# Shaping a minibinder against a DUF4160 protein

A phenylalanine sits on a helix of our target, a DUF4160 domain-containing protein from Pseudomonadota, offering an oily ring just a turn away from acidic side chains. An 88-residue helical minibinder lies against this surface, and we follow it through rounds of amino acid swaps. The structures are computed, and every effect on binding is a prediction from the modelled interface rather than a measurement.

Target sequence: MLEPLEPKAGQPIPVGEDQSVDAAPFRVVMPTISMFYGIIVALMYEDNDRHHLPHFHVRYQDFKASIAIEDGRVLAGKFPPKQLKLVQAWVELHREDLFADWTLALNGEEPFRIAPLQ

Starting binder: DENVEEDLREFKRLAREVRRLYKRIRRFPADSRKVRKIKREARFLYRVARKMAKKLLKSPDKEEALRYLRKLYRVIPKMLKEFLKELQ

Computed backbone of the complex, before any changes:
């Protein structure tokens, strides 16, 4: 890990294809912290201001939403009702884990993975 | 291992600092909405720190667990100090 990985001149960085070497020189903007039932859960470093409402991001098929950690409500975007209920159940189980990850991201540190809903 | 023992000692120092800072915040009188909000946020952050320590110190991979705990316990005192500045 510790060696710098320098992108070569004239080579574009493809989206979604070359994942084996993708992270070394560039920080992932929105690391995945959990996955369950086709739902991808991630945190975004760019929203790391203590005065913003603590939140995380979810994606399911073509749906995306921002979810408040404190009560699981949708802050932005749109999510199917069934999948939203699953996210909200998962928040109830992992709220402290989510806040720890948000705290890390707020301070520029990589969040850890959280157990999926089972 | 010698590195794991040193990391554990550092974590315990950081944990004492976190507890000390939280206790200072806890002592502020809850006589305004702003102070009550800050005290609730500090309490929640302290509970998060303690719960994560309890969980991760049970991990069979102590080296990895202490790496995550050190990260968390280095950032939490910064946030608690900012809360104290807002209270003063």
């Amino acid at each position: 890990m510790l060696e710098p990985l320098e992108p070569k001149a004239g080579q574009p960085i493809p989206v979604g294809e070359d994942q084996s070497v993708d992270a070394a020189p560039f920080r992932v903007v929105m690391p995945t912290i959990s996955m369950f039932y086709g739902i991808i859960v991630a945190l975004m470093y760019e929203d790391n201001d203590r005065h913003h409402l603590p939140h995380f991001h979810v994606r399911y098929q073509d749906f995306k939403a921002s979810i408040a950690i404190e009560d699981g409500r949708v802050l932005a975007g749109k999510f199917p009702p069934k999948q939203l209920k699953l996210v909200q159940a998962w928040v109830e189980l992992h709220r402290e884990d989510l806040f720890a990850d948000w705290t890390l991201a707020l301070n520029g540190e990589e969040p850890f993975r959280i157990a999926p809903l089972q | 291992d010698e590195n794991v023992e040193e990391d554990l000692r550092e974590f315990k120092r950081l944990a004492r600092e976190v507890r000390r800072l939280y206790k200072r915040i806890r002592r502020f009188p809850a006589d305004s909405r702003k102070v009550r909000k800050i005290k609730r946020e500090a309490r929640f952050l302290y509970r998060v720190a303690r719960k994560m320590a309890k969980k991760l110190l049970k991990s069979p991979d102590k080296e990895e667990a202490l790496r995550y705990l050190r990260k968390l316990y280095r950032v939490i005192p910064k946030m608690l100090k900012e809360f104290l500045k807002e209270l003063q």

That phenylalanine is target F99. From the binder's second helix, F44 and V48 rest against it, M52 lies on target D97 and A100, and E41, K51 and K55 form salt bridges with target R50, E96 and D97, respectively. From the third helix, Y68 meets target F112, while K71, L72 and V75 cover the target from A100 to E109. Binder F83 and E86 reach target R50.

Each round starts from the best design so far, the working design, and is judged against it.

## Round 1: K71Y

My budget only covers variants predicted to improve binding. Does K71Y qualify? It doesn't; predicted binding drops sharply.

K71, on the binder's third helix, lies against target L104 and E109. With tyrosine there, the binder has no reliable modelled placement. Lysine's flexible stem and positive tip plausibly suit a spot between a leucine and a glutamate better than a stiff, neutral ring. The starting design stays.

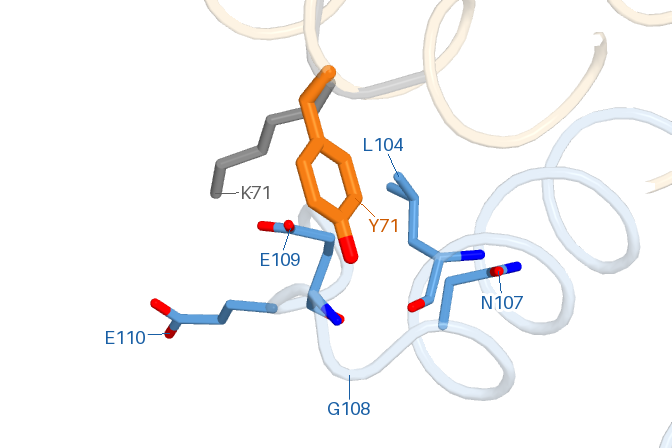
K71Y laid onto the earlier pose, with the old side chain in gray, the new one in orange, and target residues including L104 and E109 in blue. Each close-up shows one of several predicted models, with close polar atoms joined by dashes; the description keeps to bonds found in a majority of the models.

## Round 2: L72H

Would L72H be likely to compromise the binder's hold on the target? Yes, the predicted hold is far weaker.

Binder L72, also on the third helix, nestles against target A100, T103 and L104. The histidine variant finds no convincing pose. A likely reason is that this largely nonpolar patch offers a polar ring little in return for leaving water. Leucine stays.

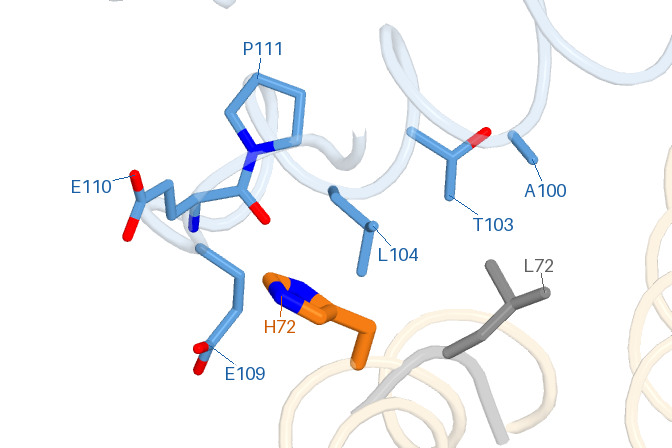
L72H laid onto the earlier pose, near target A100, T103 and L104.

## Round 3: M52I+L72F+V75R

Is M52I+L72F+V75R an upgrade over the working design? No, it is a large predicted downgrade.

The swaps span both contact helices, replacing the binder's partners for target D97 and A100 (M52), the patch around L104 (L72), and N107 (V75). Branching, bulk and charge arrive together, and the pose becomes too uncertain to read. No single swap can be blamed, and none is kept.

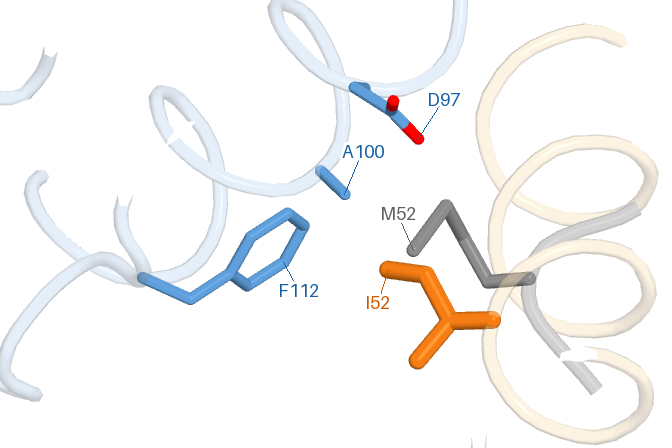
M52I with target D97, A100 and F112.

## Round 4: V48L

True or false: V48L changes predicted binding very little? False; it improves greatly.

Position 48, on the binder's second helix, touches target F99 as either valine or leucine, so a change of partner doesn't explain the gain. Leucine reaches one carbon farther and may fit more snugly against the ring. V48L joins the working design.

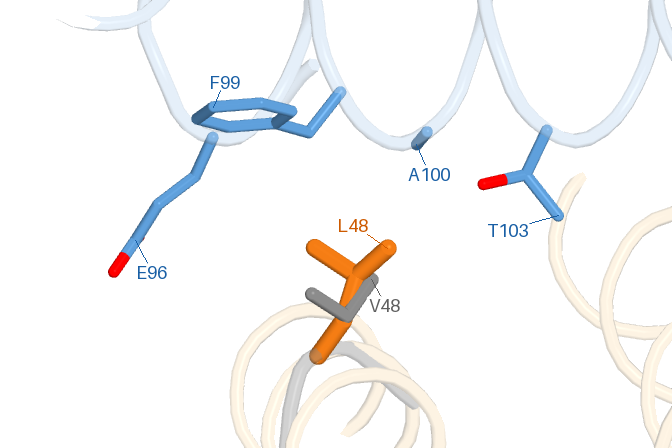
V48L with target E96, F99, A100 and T103, the old binder laid onto the new pose.

## Round 5: E2P+K51A+R70V

Which tag fits E2P+K51A+R70V: better, worse or tie? Better, by prediction.

On the binder's second helix, K51A gives up a salt bridge to target E96 and leaves only a glancing touch. Binder positions 2 and 70, on the first and third helices, have no lasting target contact before or after. Elsewhere, binder M52 picks up contact with target D97, and binder K71 with target L104.

The salt bridge appears dispensable, perhaps because exposed charges are already well served by water. We can't tell which swap helps, and all three carry forward.

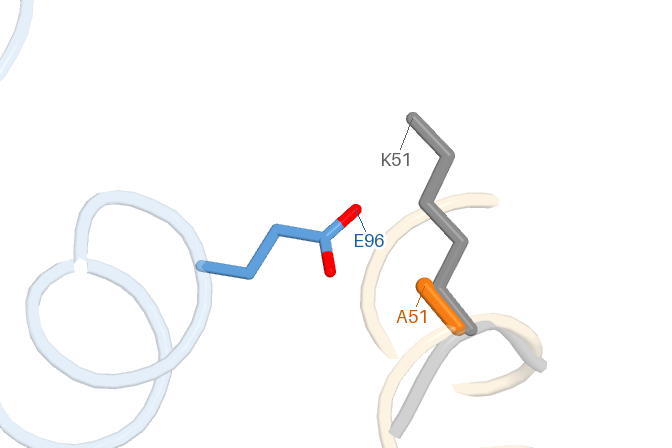
K51A beside target E96.

## Round 6: L72W

If I can only pay for predicted improvements, does L72W make the cut? It doesn't; computed binding falls steeply.

Like leucine, the binder's tryptophan presses on target A100 and L104, and it adds hydrogen bonds to the A100 backbone and to T103. But the binder shifts: its M52 leaves target D97 and F112, and its M79 moves from target N107 to T103. The big ring seems to fit at the expense of the surrounding interface, so new hydrogen bonds need not mean progress. We keep L72.

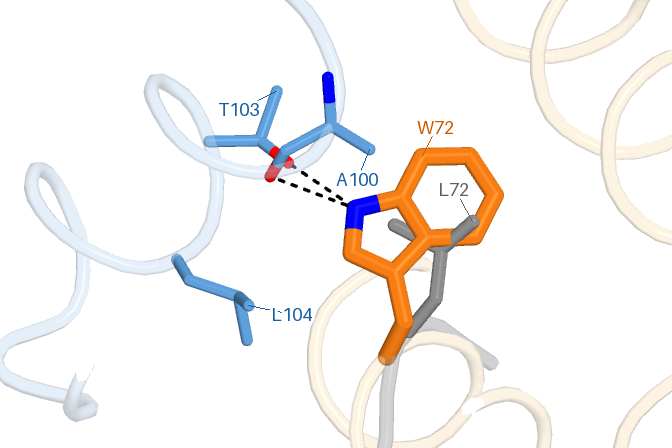
L72W with target A100, T103 and L104, the old binder overlaid on the new pose.

## Round 7: L56Y

Would L56Y loosen the binder's grip? Unlikely; the predicted grip is about the same.

Neither leucine nor tyrosine at this second-helix position makes sustained contact with the target, so the new ring probably has nothing to work with. The swap is not kept.

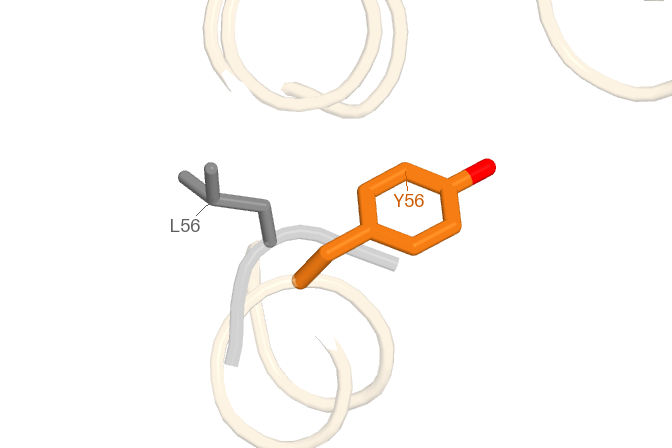
L56Y, with no target residue close enough to draw.

## Round 8: A51W+K55Y+Y68V

Does A51W+K55Y+Y68V count as an upgrade? No, it is a steep downgrade in predicted binding.

On the binder's second helix, W51 leans on target E96, which alanine only grazes. Y55 merely brushes target D97 in place of lysine's salt bridge, and binder M52 loses D97 too. On the third helix, the smaller V68 still reaches target F112. Aromatic rings may be poor partners for this acidic stretch, though the trimming at 68 could also matter. All three swaps are dropped.

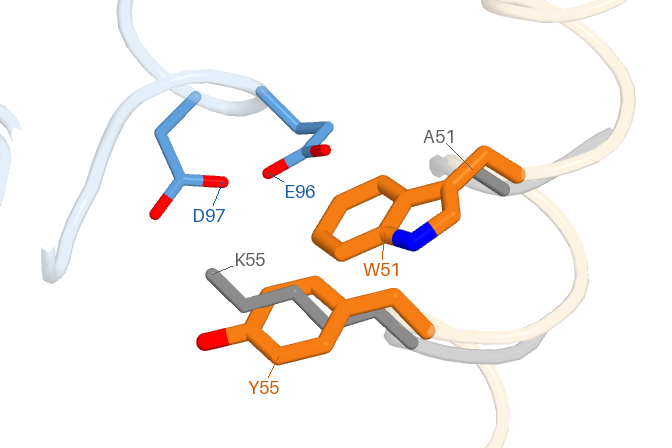
A51W and K55Y beside target E96 and D97.

## Round 9: L48Y+A51K+L72A

True or false: L48Y+A51K+L72A leaves predicted binding nearly unchanged? False; it deteriorates badly.

Binder L48 by now touches target E96 as well as F99. Tyrosine keeps both and adds target R95, while binder K51 restores its salt bridge to E96. Binder A72, however, reaches only target T103, letting go of A100 and L104.

The binder moves, and its M52 loses target E96, D97 and F112. Its R40 pairs with target E70 but also nears the like charge of target R73. Lost central packing may outweigh the additions, although the swaps aren't separated. The working design stands.

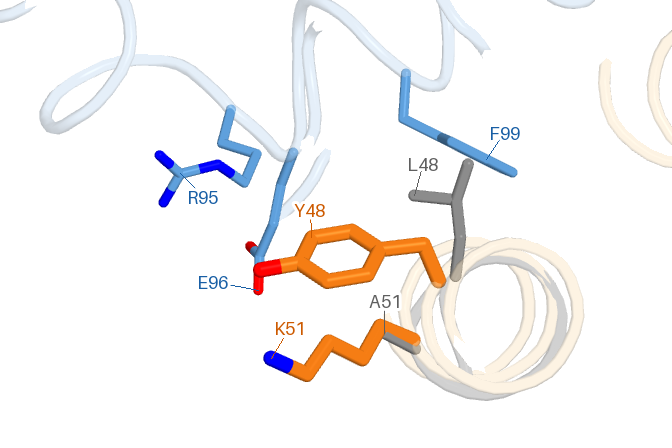
L48Y and A51K with target R95, E96 and F99, the old binder laid onto the new pose.

## Round 10: F44Q+K71R+V75E

Better, worse or tie: where does F44Q+K71R+V75E land? Worse, and by a wide predicted margin.

In the working design, binder F44 rests on target F99 and binder V75 on target N107. Binder K71 lies along target L104 and E109 and hydrogen bonds to the E110 backbone. The variant has no dependable pose to compare. Losing the ring contact or bringing a negative charge near target E109 could each hurt, as could arginine's broader tip. None of the swaps stays.

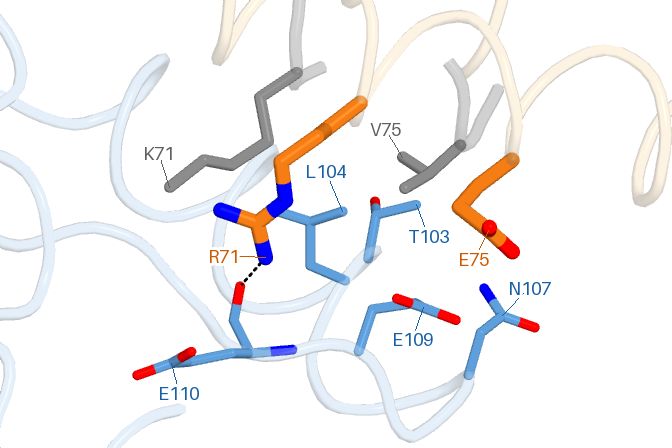
V75E and K71R with target T103, L104, N107, E109 and E110.

## Round 11: E5R+Y68R+P77R

With a budget reserved for predicted gains, does E5R+Y68R+P77R qualify? It qualifies; modelled binding goes up.

On the binder's third helix, R68 keeps tyrosine's contact with target F112 and adds a hydrogen bond to the target's R113 backbone. Arginine can lie along a ring while its tip donates to a carbonyl. Binder K71 gains target F112 and binder V75 gains target E109, while binder M52 and L72 lose target F112 and T103, respectively.

Binder positions 5 and 77, on the first and third helices, stay off the interface. Y68R is thus the tempting explanation, but it isn't tested alone. All three swaps enter the working design.

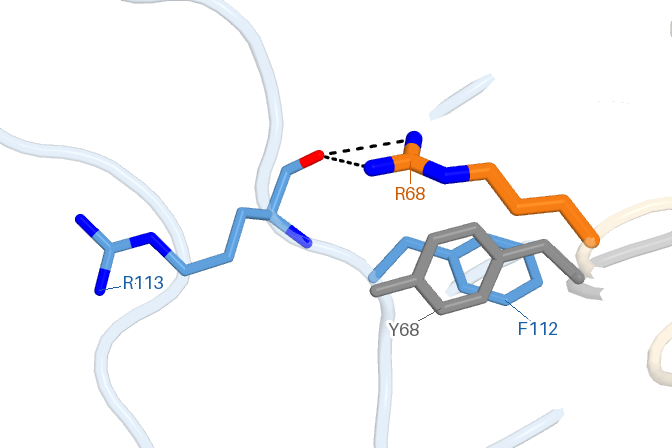
Y68R with target F112 and R113.

## Round 12: K37L+R68A+I76F

Is K37L+R68A+I76F likely to compromise the hold? Yes, the expected loss is large.

Binder A68 gives up target F112 and R113 and only skims target L2. On the same helix, F76 presses on target T103, which isoleucine hardly reaches, and on the second helix L37 loses lysine's faint touch on target H51. The pose changes, parting binder M52, K71 and V75 from target D97, F112 and L104, respectively. Lost support at 68 and extra bulk at 76 are both plausible causes. The variant is set aside.

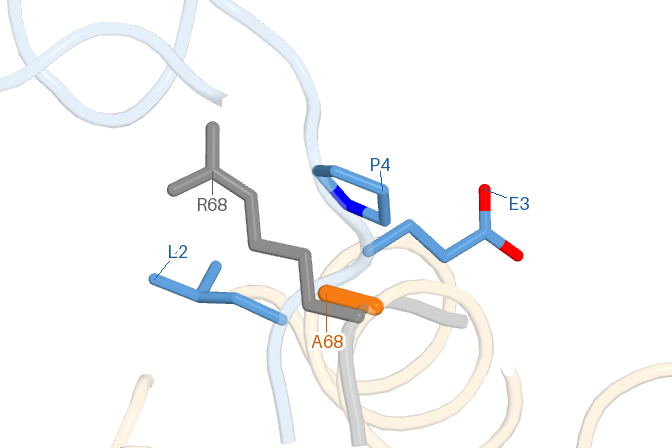
R68A near target L2, E3 and P4, the old binder overlaid on the new pose.

## Round 13: R68M

Is R68M an upgrade for predicted binding? No, it's a sideways move.

The binder's methionine still lies against target F112 but lacks the hydrogen bond to R113. That bond therefore looks less important than round 11 might suggest, and a long, flexible side chain against the ring may be enough. R68 remains.

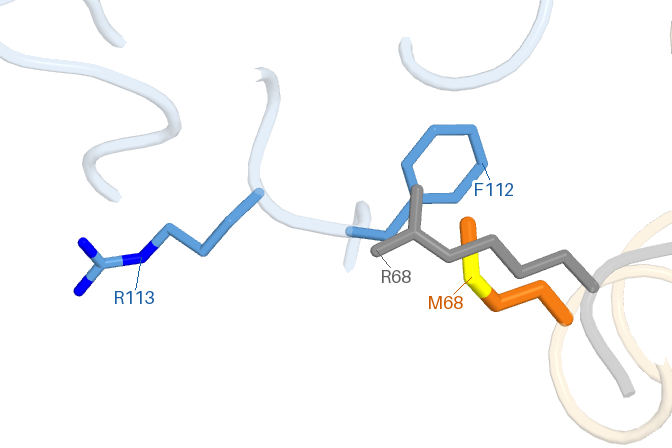
R68M with target F112 and R113.

## Round 14: L45Q+L48H+E86D

True or false: L45Q+L48H+E86D makes little difference to predicted binding? True.

On the binder's second helix, Q45 turns a light touch on target T103 into packing and a hydrogen bond. H48 stays against target F99 and hydrogen bonds to target E96. On the third helix, the shorter D86 loses the salt bridge to target R50. Binder F44, A51 and L72 gain contact with target P54, E96 and T103, respectively. Gains and losses may cancel, or each may be small. The working design is unchanged.

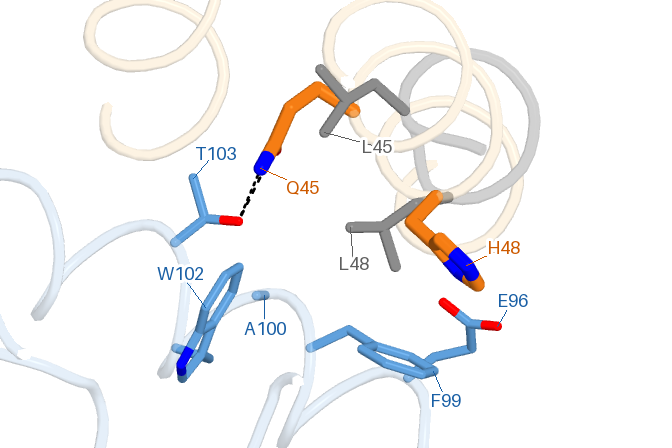
L48H and L45Q with target E96, F99, A100, W102 and T103.

## Round 15: F11Y+K23R+K37E

Should F11Y+K23R+K37E be tagged better, worse or tie? A predicted tie.

Positions 11 and 23, on the binder's first helix, have no stable target partner either way. Binder E37 settles against target H51 and hydrogen bonds to it, where lysine only brushes past, but binder L72 loses target L104. A polar contact at the rim may simply be worth little. Nothing carries forward.

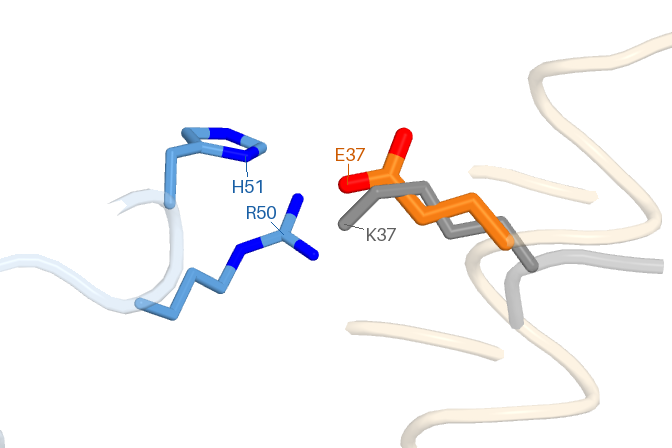
K37E beside target R50 and H51.

## Round 16: M79Q

Only variants expected to bind better fit my budget. Does M79Q? It doesn't; predicted binding is flat.

M79, on the binder's third helix, rests on target N107, whereas glutamine scarcely meets it. Two amides could hydrogen bond, but no such bond appears, and the lost packing seems cheap. M79 stays.

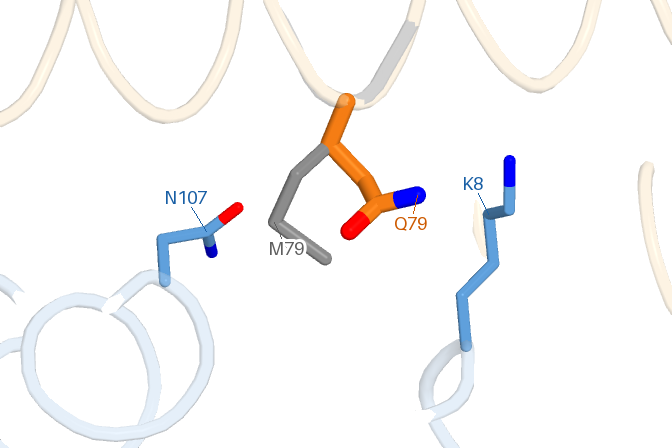
M79Q with target K8 and N107, the old binder laid onto the new pose.

## Round 17: L48F+R68H+L72E

Would L48F+R68H+L72E undermine the binder's hold? Yes, severely, according to the prediction.

These swaps replace the binder's partners for target E96 and F99 (L48), F112 and R113 (R68), and A100 and L104 (L72). No trustworthy pose emerges. A charged glutamate on the nonpolar patch is a natural suspect given the earlier swaps at 72, but the two new rings may contribute. The variant is discarded.

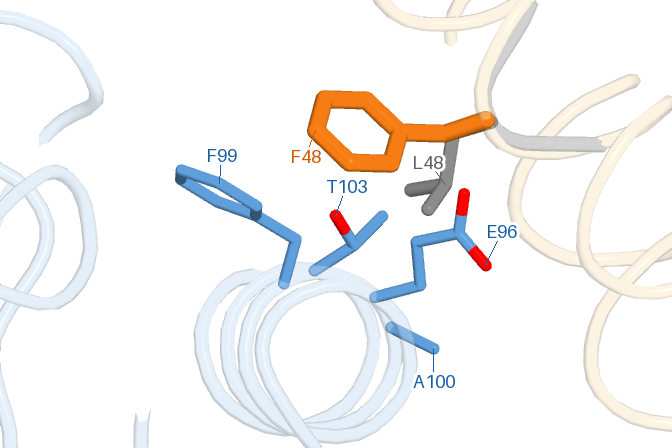
L48F laid onto the earlier pose, with target E96, F99, A100 and T103.

## Round 18: M52N

Is M52N a step up from the working design? No, it's a step down in predicted binding.

From the binder's second helix, methionine stretches across target E96, D97 and A100. The shorter, polar asparagine only grazes them. Binder L72 trades target L104 for T103, and binder R68 loses its bond to the target's R113 backbone. Reach and a nonpolar surface probably matter here, and M52 stays.

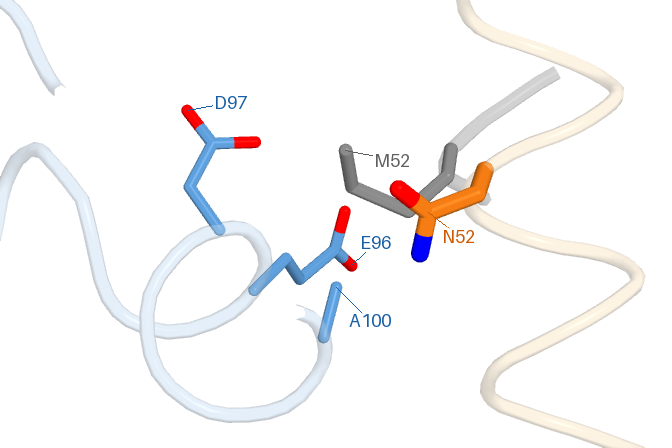
M52N with target E96, D97 and A100.

## What this target wants

The best design is the one from round 11, which carries E2P+E5R+V48L+K51A+Y68R+R70V+P77R. It is predicted to bind far better than the start, with a confidently modelled interface.

Final binder: DPNVREDLREFKRLAREVRRLYKRIRRFPADSRKVRKIKREARFLYRLARAMAKKLLKSPDKEEALRRLVKLYRVIRKMLKEFLKELQ

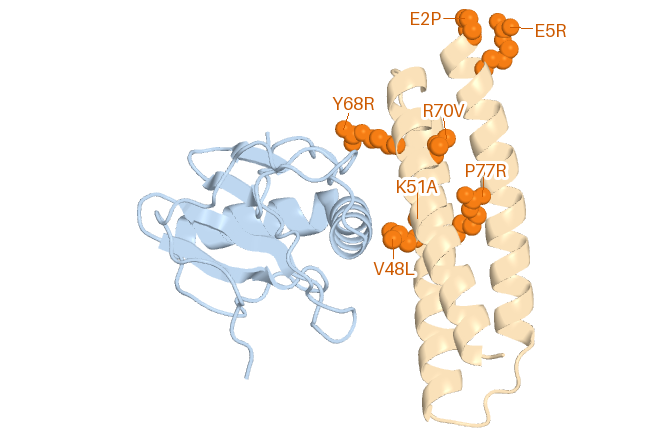
The final complex, with the target in pale blue, the binder in pale orange, and side chains that differ from the start as orange spheres.

The predictions favor medium-sized nonpolar side chains along the target helix: binder L48 beside F44 on target F99, binder M52 across target E96, D97 and A100, and binder L72 on target A100 and L104, with binder V75 alongside. Leucine in place of valine at 48 is the one gain traced to a single swap, though histidine is tolerated there in one combination.

Along the target loop from E109 to R113, they favor lysine at binder position 71 and a long, flexible side chain at 68, where arginine and methionine do about equally well. At the rim, binder E41 and E86 pair with target R50, and binder K55 with target D97, though none of these salt bridges is tested alone. Binder positions 56 and 79 each tolerate the swap tried.

Above all, the predictions argue against replacing binder L72: every variant that does so fares far worse, including histidine and tryptophan on their own. They also disfavor tyrosine at 71, asparagine at 52, and new contacts that come at the cost of the central packing.